The starting design is an antibody Fv set against a helical face of its target, a DUF1987 domain-containing protein from Crocinitomicaceae.

Starting design: VH: EVQLVESGGGLVQPGGSLRLSCAASGFTISDYAMHWVRQAPGKGLEWVASIFTGAGSTSYADSVKGRFTISADTSKNTAYLQMNSLRAEDTAVYYCARAKQKEYHVPILLYWGQGTLVTVSS VL: DIQMTQSPSSLSASVGDRVTITCRASQSILNFLAWYQQKPGKAPKLLIYSFGILQSGVPSRFSGSRSGTDFTLTISSLQPEDFATYYCQQTWELPVTFGQGTKVEIK

Target: MENLVIKGSDKTPHFNMQPNGNISFGGVSMPEDAADFYFRIIDWISDYYRNPSTKTDITVSFKYLNSSSSSMIFKIFHCLNNLHITGKTRVKCYWYYEKSDEMMKNYIERVMTYAEDIDFKVYPTDNILDAQAS

Backbone model:
Amino acid sequence: MENLVIKGSDKTPHFNMQPNGNISFGGVSMPEDAADFYFRIIDWISDYYRNPSTKTDITVSFKYLNSSSSSMIFKIFHCLNNLHITGKTRVKCYWYYEKSDEMMKNYIERVMTYAEDIDFKVYPTDNILDAQAS
Amino acid sequence: EVQLVESGGGLVQPGGSLRLSCAASGFTISDYAMHWVRQAPGKGLEWVASIFTGAGSTSYADSVKGRFTISADTSKNTAYLQMNSLRAEDTAVYYCARAKQKEYHVPILLYWGQGTLVTVSS
Amino acid sequence: DIQMTQSPSSLSASVGDRVTITCRASQSILNFLAWYQQKPGKAPKLLIYSFGILQSGVPSRFSGSRSGTDFTLTISSLQPEDFATYYCQQTWELPVTFGQGTKVEIK
């Protein structure tokens, strides 16, 4: 299967989805039709599920998520949690957020509660753009 | 043990009102999305409404919007369905159900009550 | 809204038979499908979620599969307790929608 690379904009997040298990996404998410935008990402994960890498490392760095995007992130983590449960891969998530962003912190906690089988490492940072630059 | 117990069903005339209750035990209802699903006699399942008190969000089937209101009292661990302007087609067994996962609004329905019958007849 | 179409509406089968039930979504829902079993006078019971993952406590004779927007529930060797009505449900988006049900009856 091929890499899925989506260039971000001021209103849509970036994605880099690699079959070797290196997955990263973040930025600003307020697409006009969140279901349409996120469908391709969730479809990619469904295909990855068939023959995943033995390790799946996910790096997340959202600056902002609107309500409809938040719903889609839950669907992504639903799929990733199920993938981890299969035992075919070990899923670990590294989530960066701006330390002053209490709403994002609370959202991350809700996702962690939902996807309880995934190993999360959560990193407050002074500037989310610096975390994305690496 | 997770249990859901519906109550408040009965016979009501068209245009009438009825309030259903779903008493939950074995979990805290603010942790999960709660749902009402109905089944007309001899018919299939129809989703009616959902509430997630953790995010303060509700949703309704088009067939009940403006007539039904879902709510919850977290201090009583109880969800409610207020049904107004009832019609004959609202006749059904009403099930309360809990989502499988915390914090999820589009449900996979793991726990179900035994249902309460609502009959709308003149 | 996403419509879920089940087939057949009913079937008659004997204990030990392999039974298959089909559910088709009106648009892609990826893996976001659940199956429920309902016996007369009882609430539905979750069997399968994410199209193919068995809920805890569900016997291994039940399985689910997907081909595009077509989903199949299979009972490999029908048991007396499996005579029931089965419903599919998409779990992709609101509004929540179910198939119309498939009644499995004793022959």

Numbering runs sequentially along each chain; binder residues are marked heavy or light, and all others are the target's. Every structure and outcome here is computed, not measured.

In CDR-H3, heavy Glu103 forms a salt bridge with target Arg110, and heavy Tyr104 lies against Phe74 and Tyr114. Light Leu30, Phe32 and Trp92 cover a surface that includes target Phe39, Ile42, Lys75 and Cys79, while light Ser50 hydrogen-bonds to His78 and Asn82. Each step is compared with the baseline, the best design so far.

What happens when light Ile29Lys and light Phe32Leu are made together in CDR-L1? The isoleucine has no steady contact, while the phenylalanine rests on target Ile42, Lys75, His78 and Cys79.

Prediction: The pair is predicted to improve binding and becomes the baseline. The pose shifts, light Lys29 reaches Phe39 and forms a salt bridge with Asp36, and light Leu32 keeps only Cys79. The new charge pair may help, though neither mutation is tested alone.

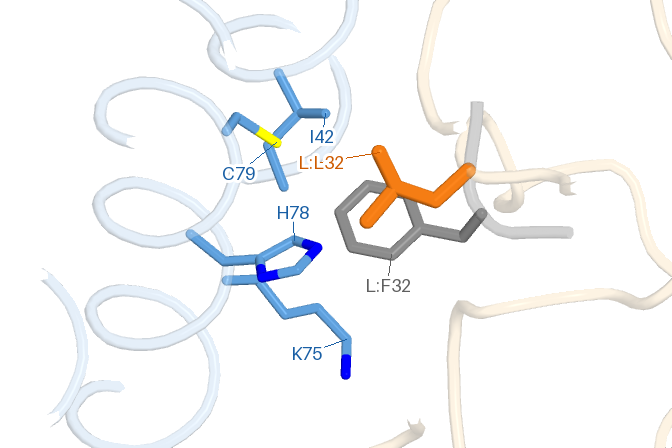
Light Phe32Leu is shown with the old side chain gray, the new one orange, and target Ile42, Lys75, His78 and Cys79 blue. Only one of the repeated predictions is pictured each time, with dashes for its possible hydrogen bonds; the discussion ignores those that don't recur across predictions.

How do heavy Glu103Leu, light Tyr49Ser and light Trp92Tyr fare? The glutamate touches target Tyr114, the framework tyrosine touches Asn82, and the CDR-L3 tryptophan contacts Ile42, Met72 and Lys75, with a backbone hydrogen bond to the last.

Prediction: This step is predicted to be strongly deleterious, and no reliable pose emerges. Shrinking aromatic side chains and removing a charge may each contribute.

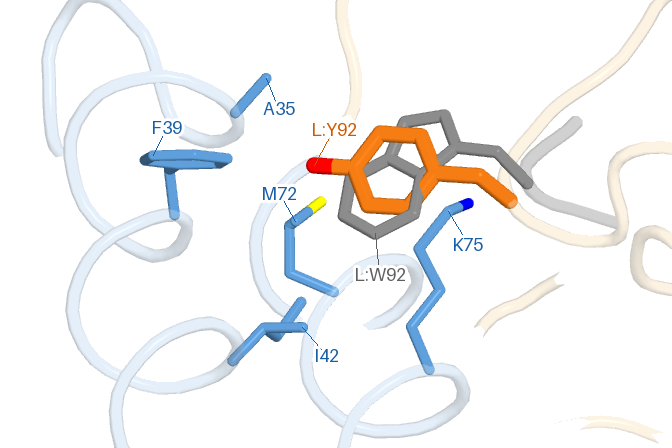
Light Trp92Tyr is shown with target Ile42, Met72 and Lys75.

What does light Leu32Ala do alone? The leucine sits against target Cys79.

Prediction: It is predicted to impair binding severely, leaving the binder without a well-defined placement. Alanine is probably too small to fill the space beside Cys79.

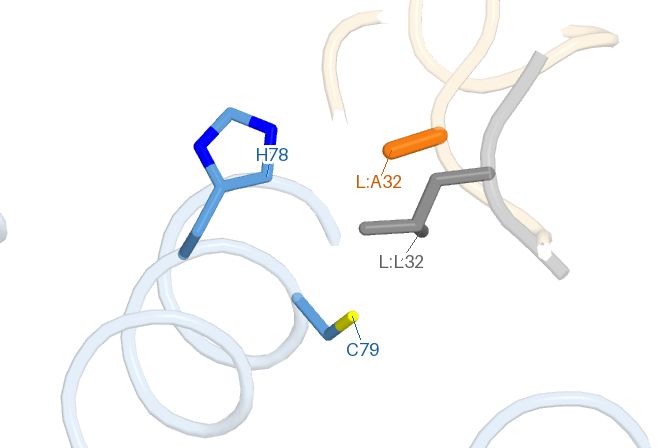
Light Leu32Ala appears beside target His78 and Cys79.

What follows from light Lys29Tyr, Leu30Ile and Asn31Ile? The lysine pairs with target Asp36, and all three meet Phe39, the leucine only faintly.

Prediction: The combination is predicted to be deleterious. Light Tyr29 touches Ala35, light Ile30 has no steady partner, and light Ile31 covers Phe39, Ile42 and Asp43. Losing the salt bridge may outweigh the added packing.

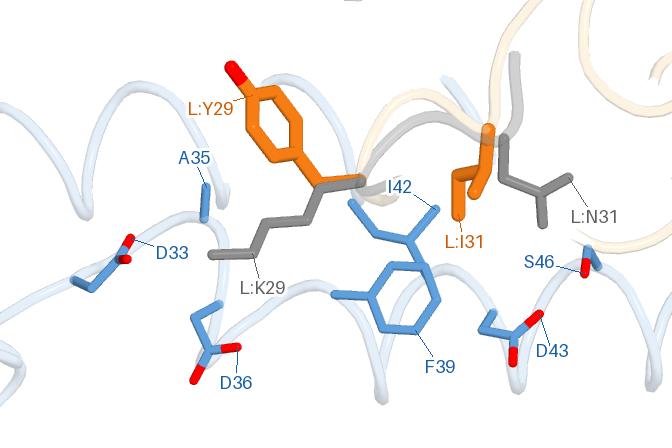
Light Asn31Ile and Lys29Tyr are shown near target Ala35, Asp36, Phe39, Ile42 and Asp43.

How does light Ser50Tyr affect the design? This CDR-L2 serine hydrogen-bonds to target Asn82 in the baseline.

Prediction: Tyrosine is predicted to impair binding. It hydrogen-bonds to His78 and lies against His78 and Cys79, while heavy Glu103 trades Tyr114 for His78. The larger ring may disturb the surrounding fit.

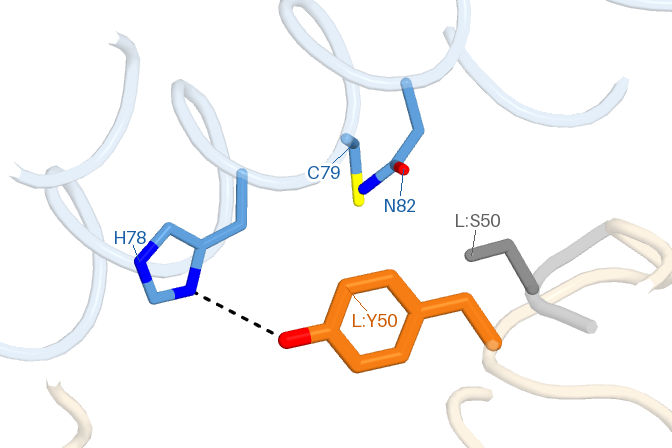
Light Ser50Tyr is drawn with target His78, Cys79 and Asn82.

What about light Asn31Leu, where the asparagine rests on target Phe39?

Prediction: This mutation is predicted to be beneficial and joins the baseline. Leucine extends across Phe39, Ile42 and Asp43, and its nonpolar side chain probably suits the first two. Isoleucine reaches the same residues in the earlier combination, suggesting that the trouble there lies in its shape or its companion mutations.

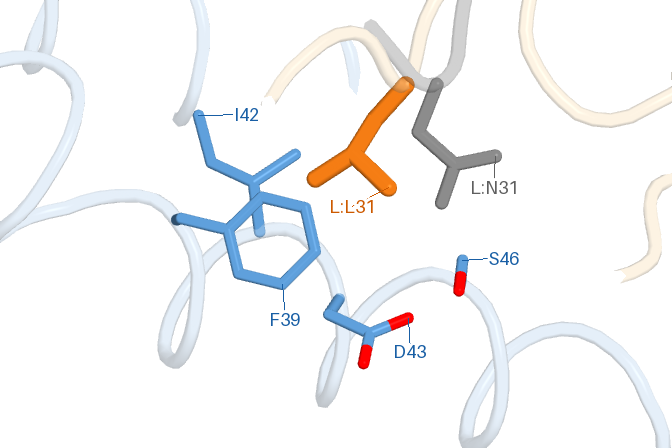
Light Asn31Leu is shown with target Phe39, Ile42, Asp43 and Ser46.

What comes of light Lys29Ile with light Leu31His? The lysine bridges to target Asp36 and touches Phe39; the leucine covers Phe39, Ile42 and Asp43.

Prediction: Together they are predicted to impair binding greatly, and the pose becomes uncertain. A likely reason is that a charge pair disappears just as a polar ring replaces hydrophobic packing.

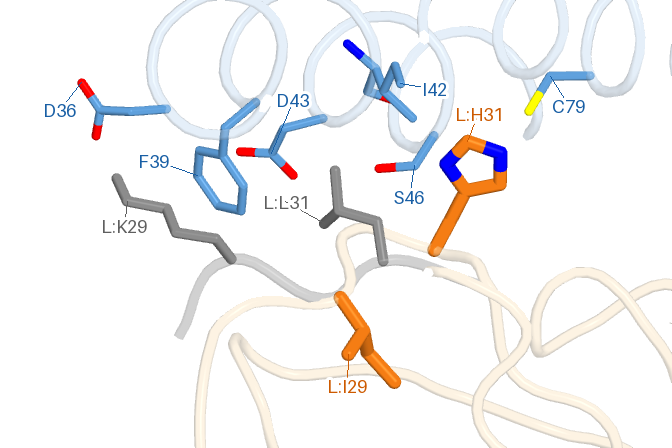
Light Leu31His and Lys29Ile are overlaid on the baseline pose near target Asp36, Phe39, Ile42 and Asp43.

What is the effect of heavy Lys100Leu? This CDR-H3 lysine makes no lasting contact with the target.

Prediction: The mutation is predicted to improve binding and is carried forward. Leucine makes no lasting contact either, although light Leu32 now reaches Lys75. The contacts do not clearly explain the gain; an effect on loop shape is possible.

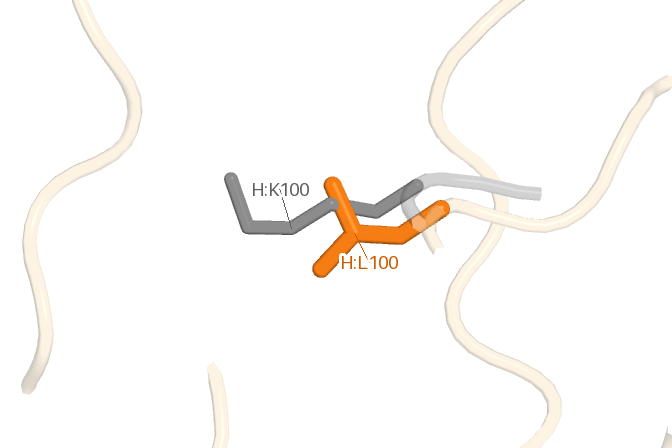
Heavy Lys100Leu is shown with no target residue near enough to draw.

How does the design respond to heavy Asp31Asn, Thr58Ile and Lys102Pro? The first two sites, in CDR-H1 and CDR-H2, lack steady contacts, and the CDR-H3 lysine grazes target Thr113 and Tyr114.

Prediction: The set is predicted to be highly deleterious. Heavy Pro102 meets Glu116, but heavy His105 loses its hydrogen bonds to Ser71 and Lys75, which suggests a costly rearrangement of CDR-H3.

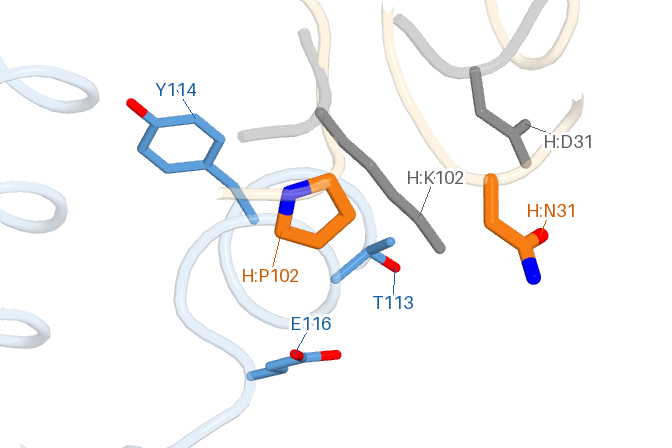
Heavy Lys102Pro and Asp31Asn are drawn with target Thr113, Tyr114 and Glu116.

What if heavy Lys102Pro is paired with light Leu30Ile? The lysine skims target Thr113 and Tyr114, and the leucine skims Phe39.

Prediction: This pairing is predicted to impair binding sharply. Proline keeps the faint contacts, and isoleucine has no steady one. Heavy Glu103 loses Phe74 and its Arg110 salt bridge, and heavy His105 loses its bond to Ser71. These losses may explain the result, but cannot be assigned to either mutation.

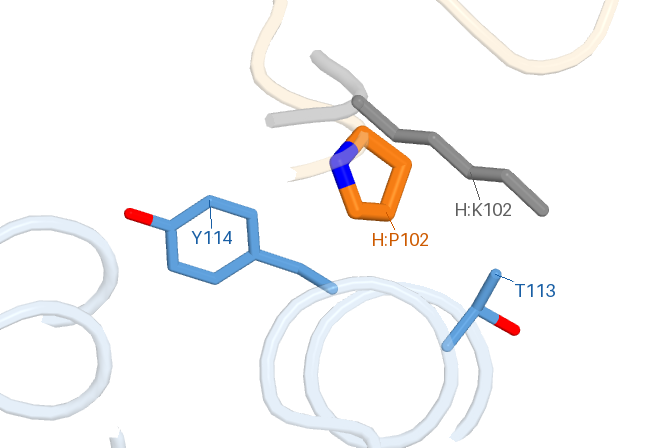
Heavy Lys102Pro appears beside target Thr113 and Tyr114.

What do heavy Gln101Trp, heavy Glu103Thr and light Tyr49Gln bring? The glutamine bonds to target His78 and touches Tyr114, the glutamate pairs with Arg110 and lies on Phe74 and Tyr114, and the tyrosine brushes His78 and Asn82.

Prediction: They are predicted to be strongly deleterious. Heavy Trp101 keeps the His78 bond and adds packing, and light Gln49 bonds to Asn82, but heavy Thr103 retains only Tyr114. The additions probably cannot replace the glutamate's reach and charge.

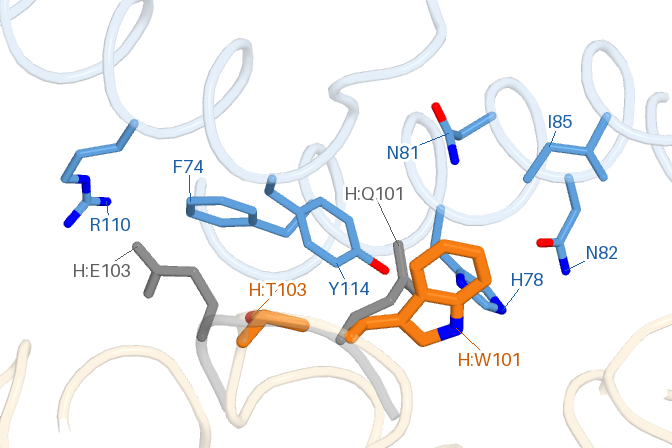
Heavy Gln101Trp and Glu103Thr are shown with target Phe74, His78, Asn82, Arg110 and Tyr114.

Where do heavy Ile29Val, Lys102Pro and Tyr104Pro lead? The CDR-H1 isoleucine has no steady contact, the lysine grazes target Thr113 and Tyr114, and the tyrosine now only brushes Arg110.

Prediction: This step is predicted to improve binding, and all three mutations enter the baseline. The new residues hardly engage the target, but heavy Gln101 gains a hydrogen bond to the Tyr114 backbone. Proline restricts backbone motion, so the pair may hold a favorable loop shape. The effect of heavy Pro102 appears to depend on its companions.

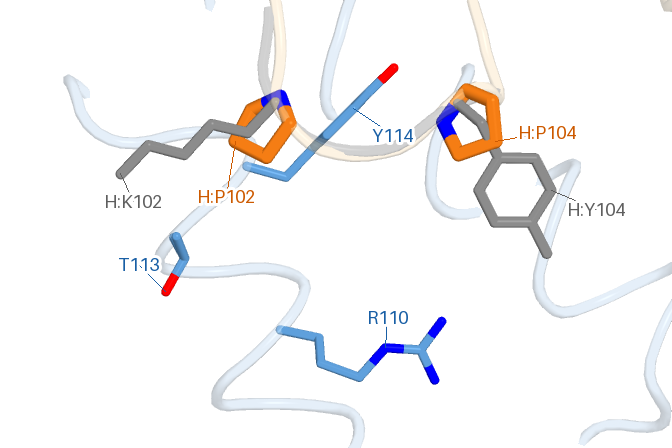
Heavy Lys102Pro and Tyr104Pro are drawn near target Arg110, Thr113 and Tyr114.

How does light Leu32Trp fare? The leucine now makes only glancing contact with target His78 and Cys79.

Prediction: Tryptophan is predicted to impair binding severely, even though it reaches Ile42, Lys75, His78 and Cys79, as the original phenylalanine does. Light Phe51 loses contact with Ile45, hinting that the bulky ring displaces neighboring packing.

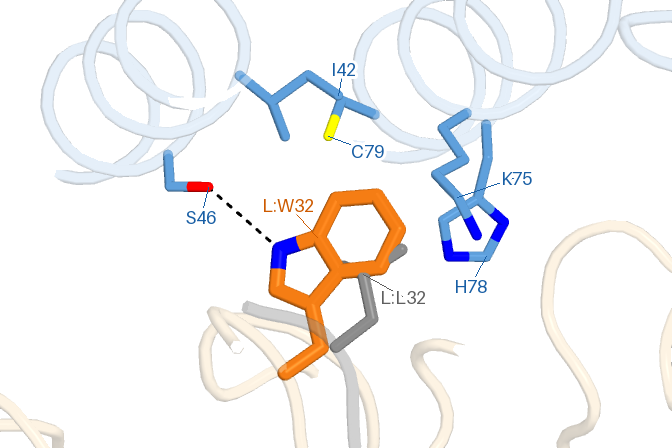
Light Leu32Trp is shown among target Ile42, Lys75, His78 and Cys79.

What does light Ile53Val do? This CDR-L2 isoleucine leans on the target's Tyr49 and Asn82.

Prediction: It is predicted to be roughly neutral, and the baseline keeps isoleucine. Valine touches the same residues, so the extra carbon seems to matter little.

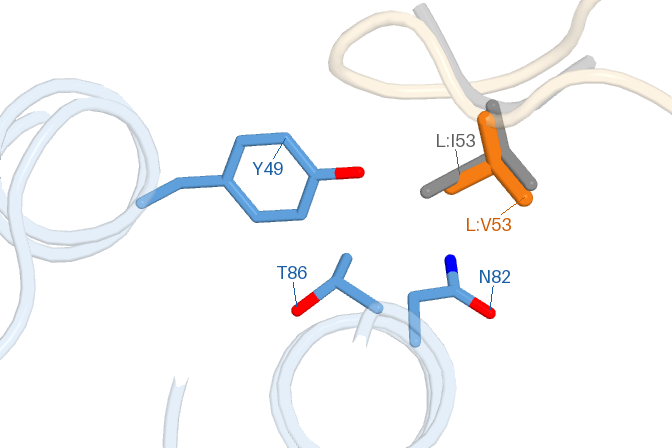
Light Ile53Val appears with target Tyr49, Asn82 and Thr86.

What results from heavy Ile108Val, light Lys29Ile and light Leu30Gln? The CDR-H3 isoleucine brushes target His78, the lysine holds Asp36 and Phe39, and the leucine grazes Phe39.

Prediction: These mutations are predicted to be highly deleterious. Light Gln30 bonds to the Phe39 backbone and touches Ile42, but heavy Val108 and light Ile29 lack steady contacts, and light Leu31 leaves its patch for Ser46. The lost salt bridge and displaced leucine are plausible causes.

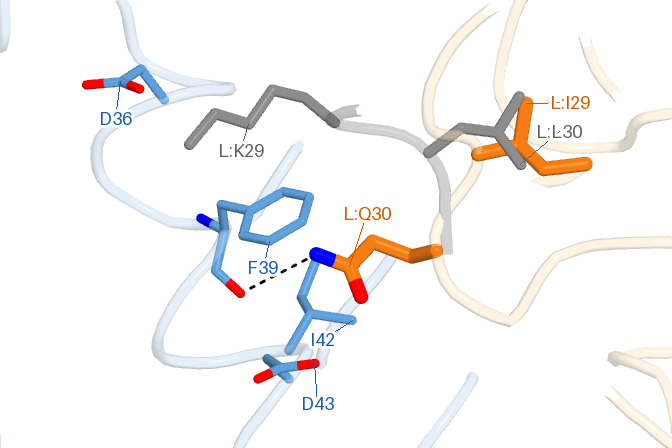
Light Leu30Gln and Lys29Ile are shown with target Asp36, Phe39, Ile42 and Asp43.

The best design overall carries light Ile29Lys, Asn31Leu and Phe32Leu with heavy Ile29Val, Lys100Leu, Lys102Pro and Tyr104Pro. Together they are predicted to improve binding greatly over the start, with a confidently modelled interface.

Final design: VH: EVQLVESGGGLVQPGGSLRLSCAASGFTVSDYAMHWVRQAPGKGLEWVASIFTGAGSTSYADSVKGRFTISADTSKNTAYLQMNSLRAEDTAVYYCARALQPEPHVPILLYWGQGTLVTVSS VL: DIQMTQSPSSLSASVGDRVTITCRASQSKLLLLAWYQQKPGKAPKLLIYSFGILQSGVPSRFSGSRSGTDFTLTISSLQPEDFATYYCQQTWELPVTFGQGTKVEIK

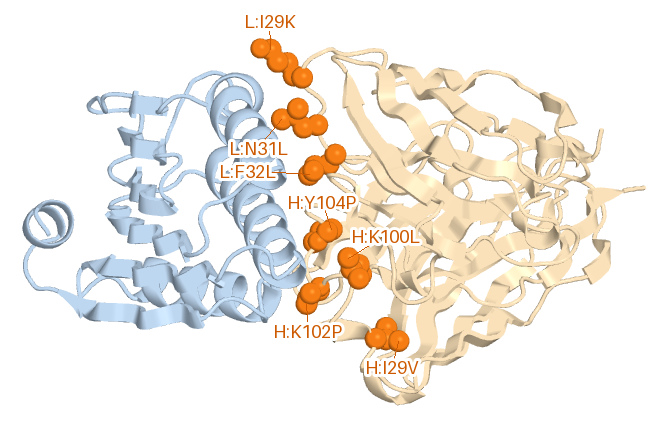
The final complex shows the target in pale blue, the binder in pale orange and the mutated side chains as orange spheres.

Against this target, the predictions favor nonpolar packing flanked by complementary charges. Light Lys29 pairs with Asp36, light Arg66 with Asp43, and heavy Glu103 with Arg110. Light Leu31 covers Phe39 and Ile42, light Trp92 lies on Ile42 and Lys75, and light Phe51 meets target Ile45, Tyr49 and Cys79. Polar side chains supply hydrogen bonds: heavy Gln101 to His78 and Tyr114, heavy His105 to Ser71, and light Ser50 to His78.

The predictions also favor a medium-sized leucine at light 32 over alanine or tryptophan, and serine over tyrosine at light 50, while light 53 accepts isoleucine or valine. In CDR-H3 they favor leucine at heavy 100 and prolines at heavy 102 and 104 together, tested only alongside heavy Val29. They argue against combinations that remove light Lys29 or heavy Glu103 or loosen heavy His105, and against adding bulky rings near target His78 simply to touch more surface.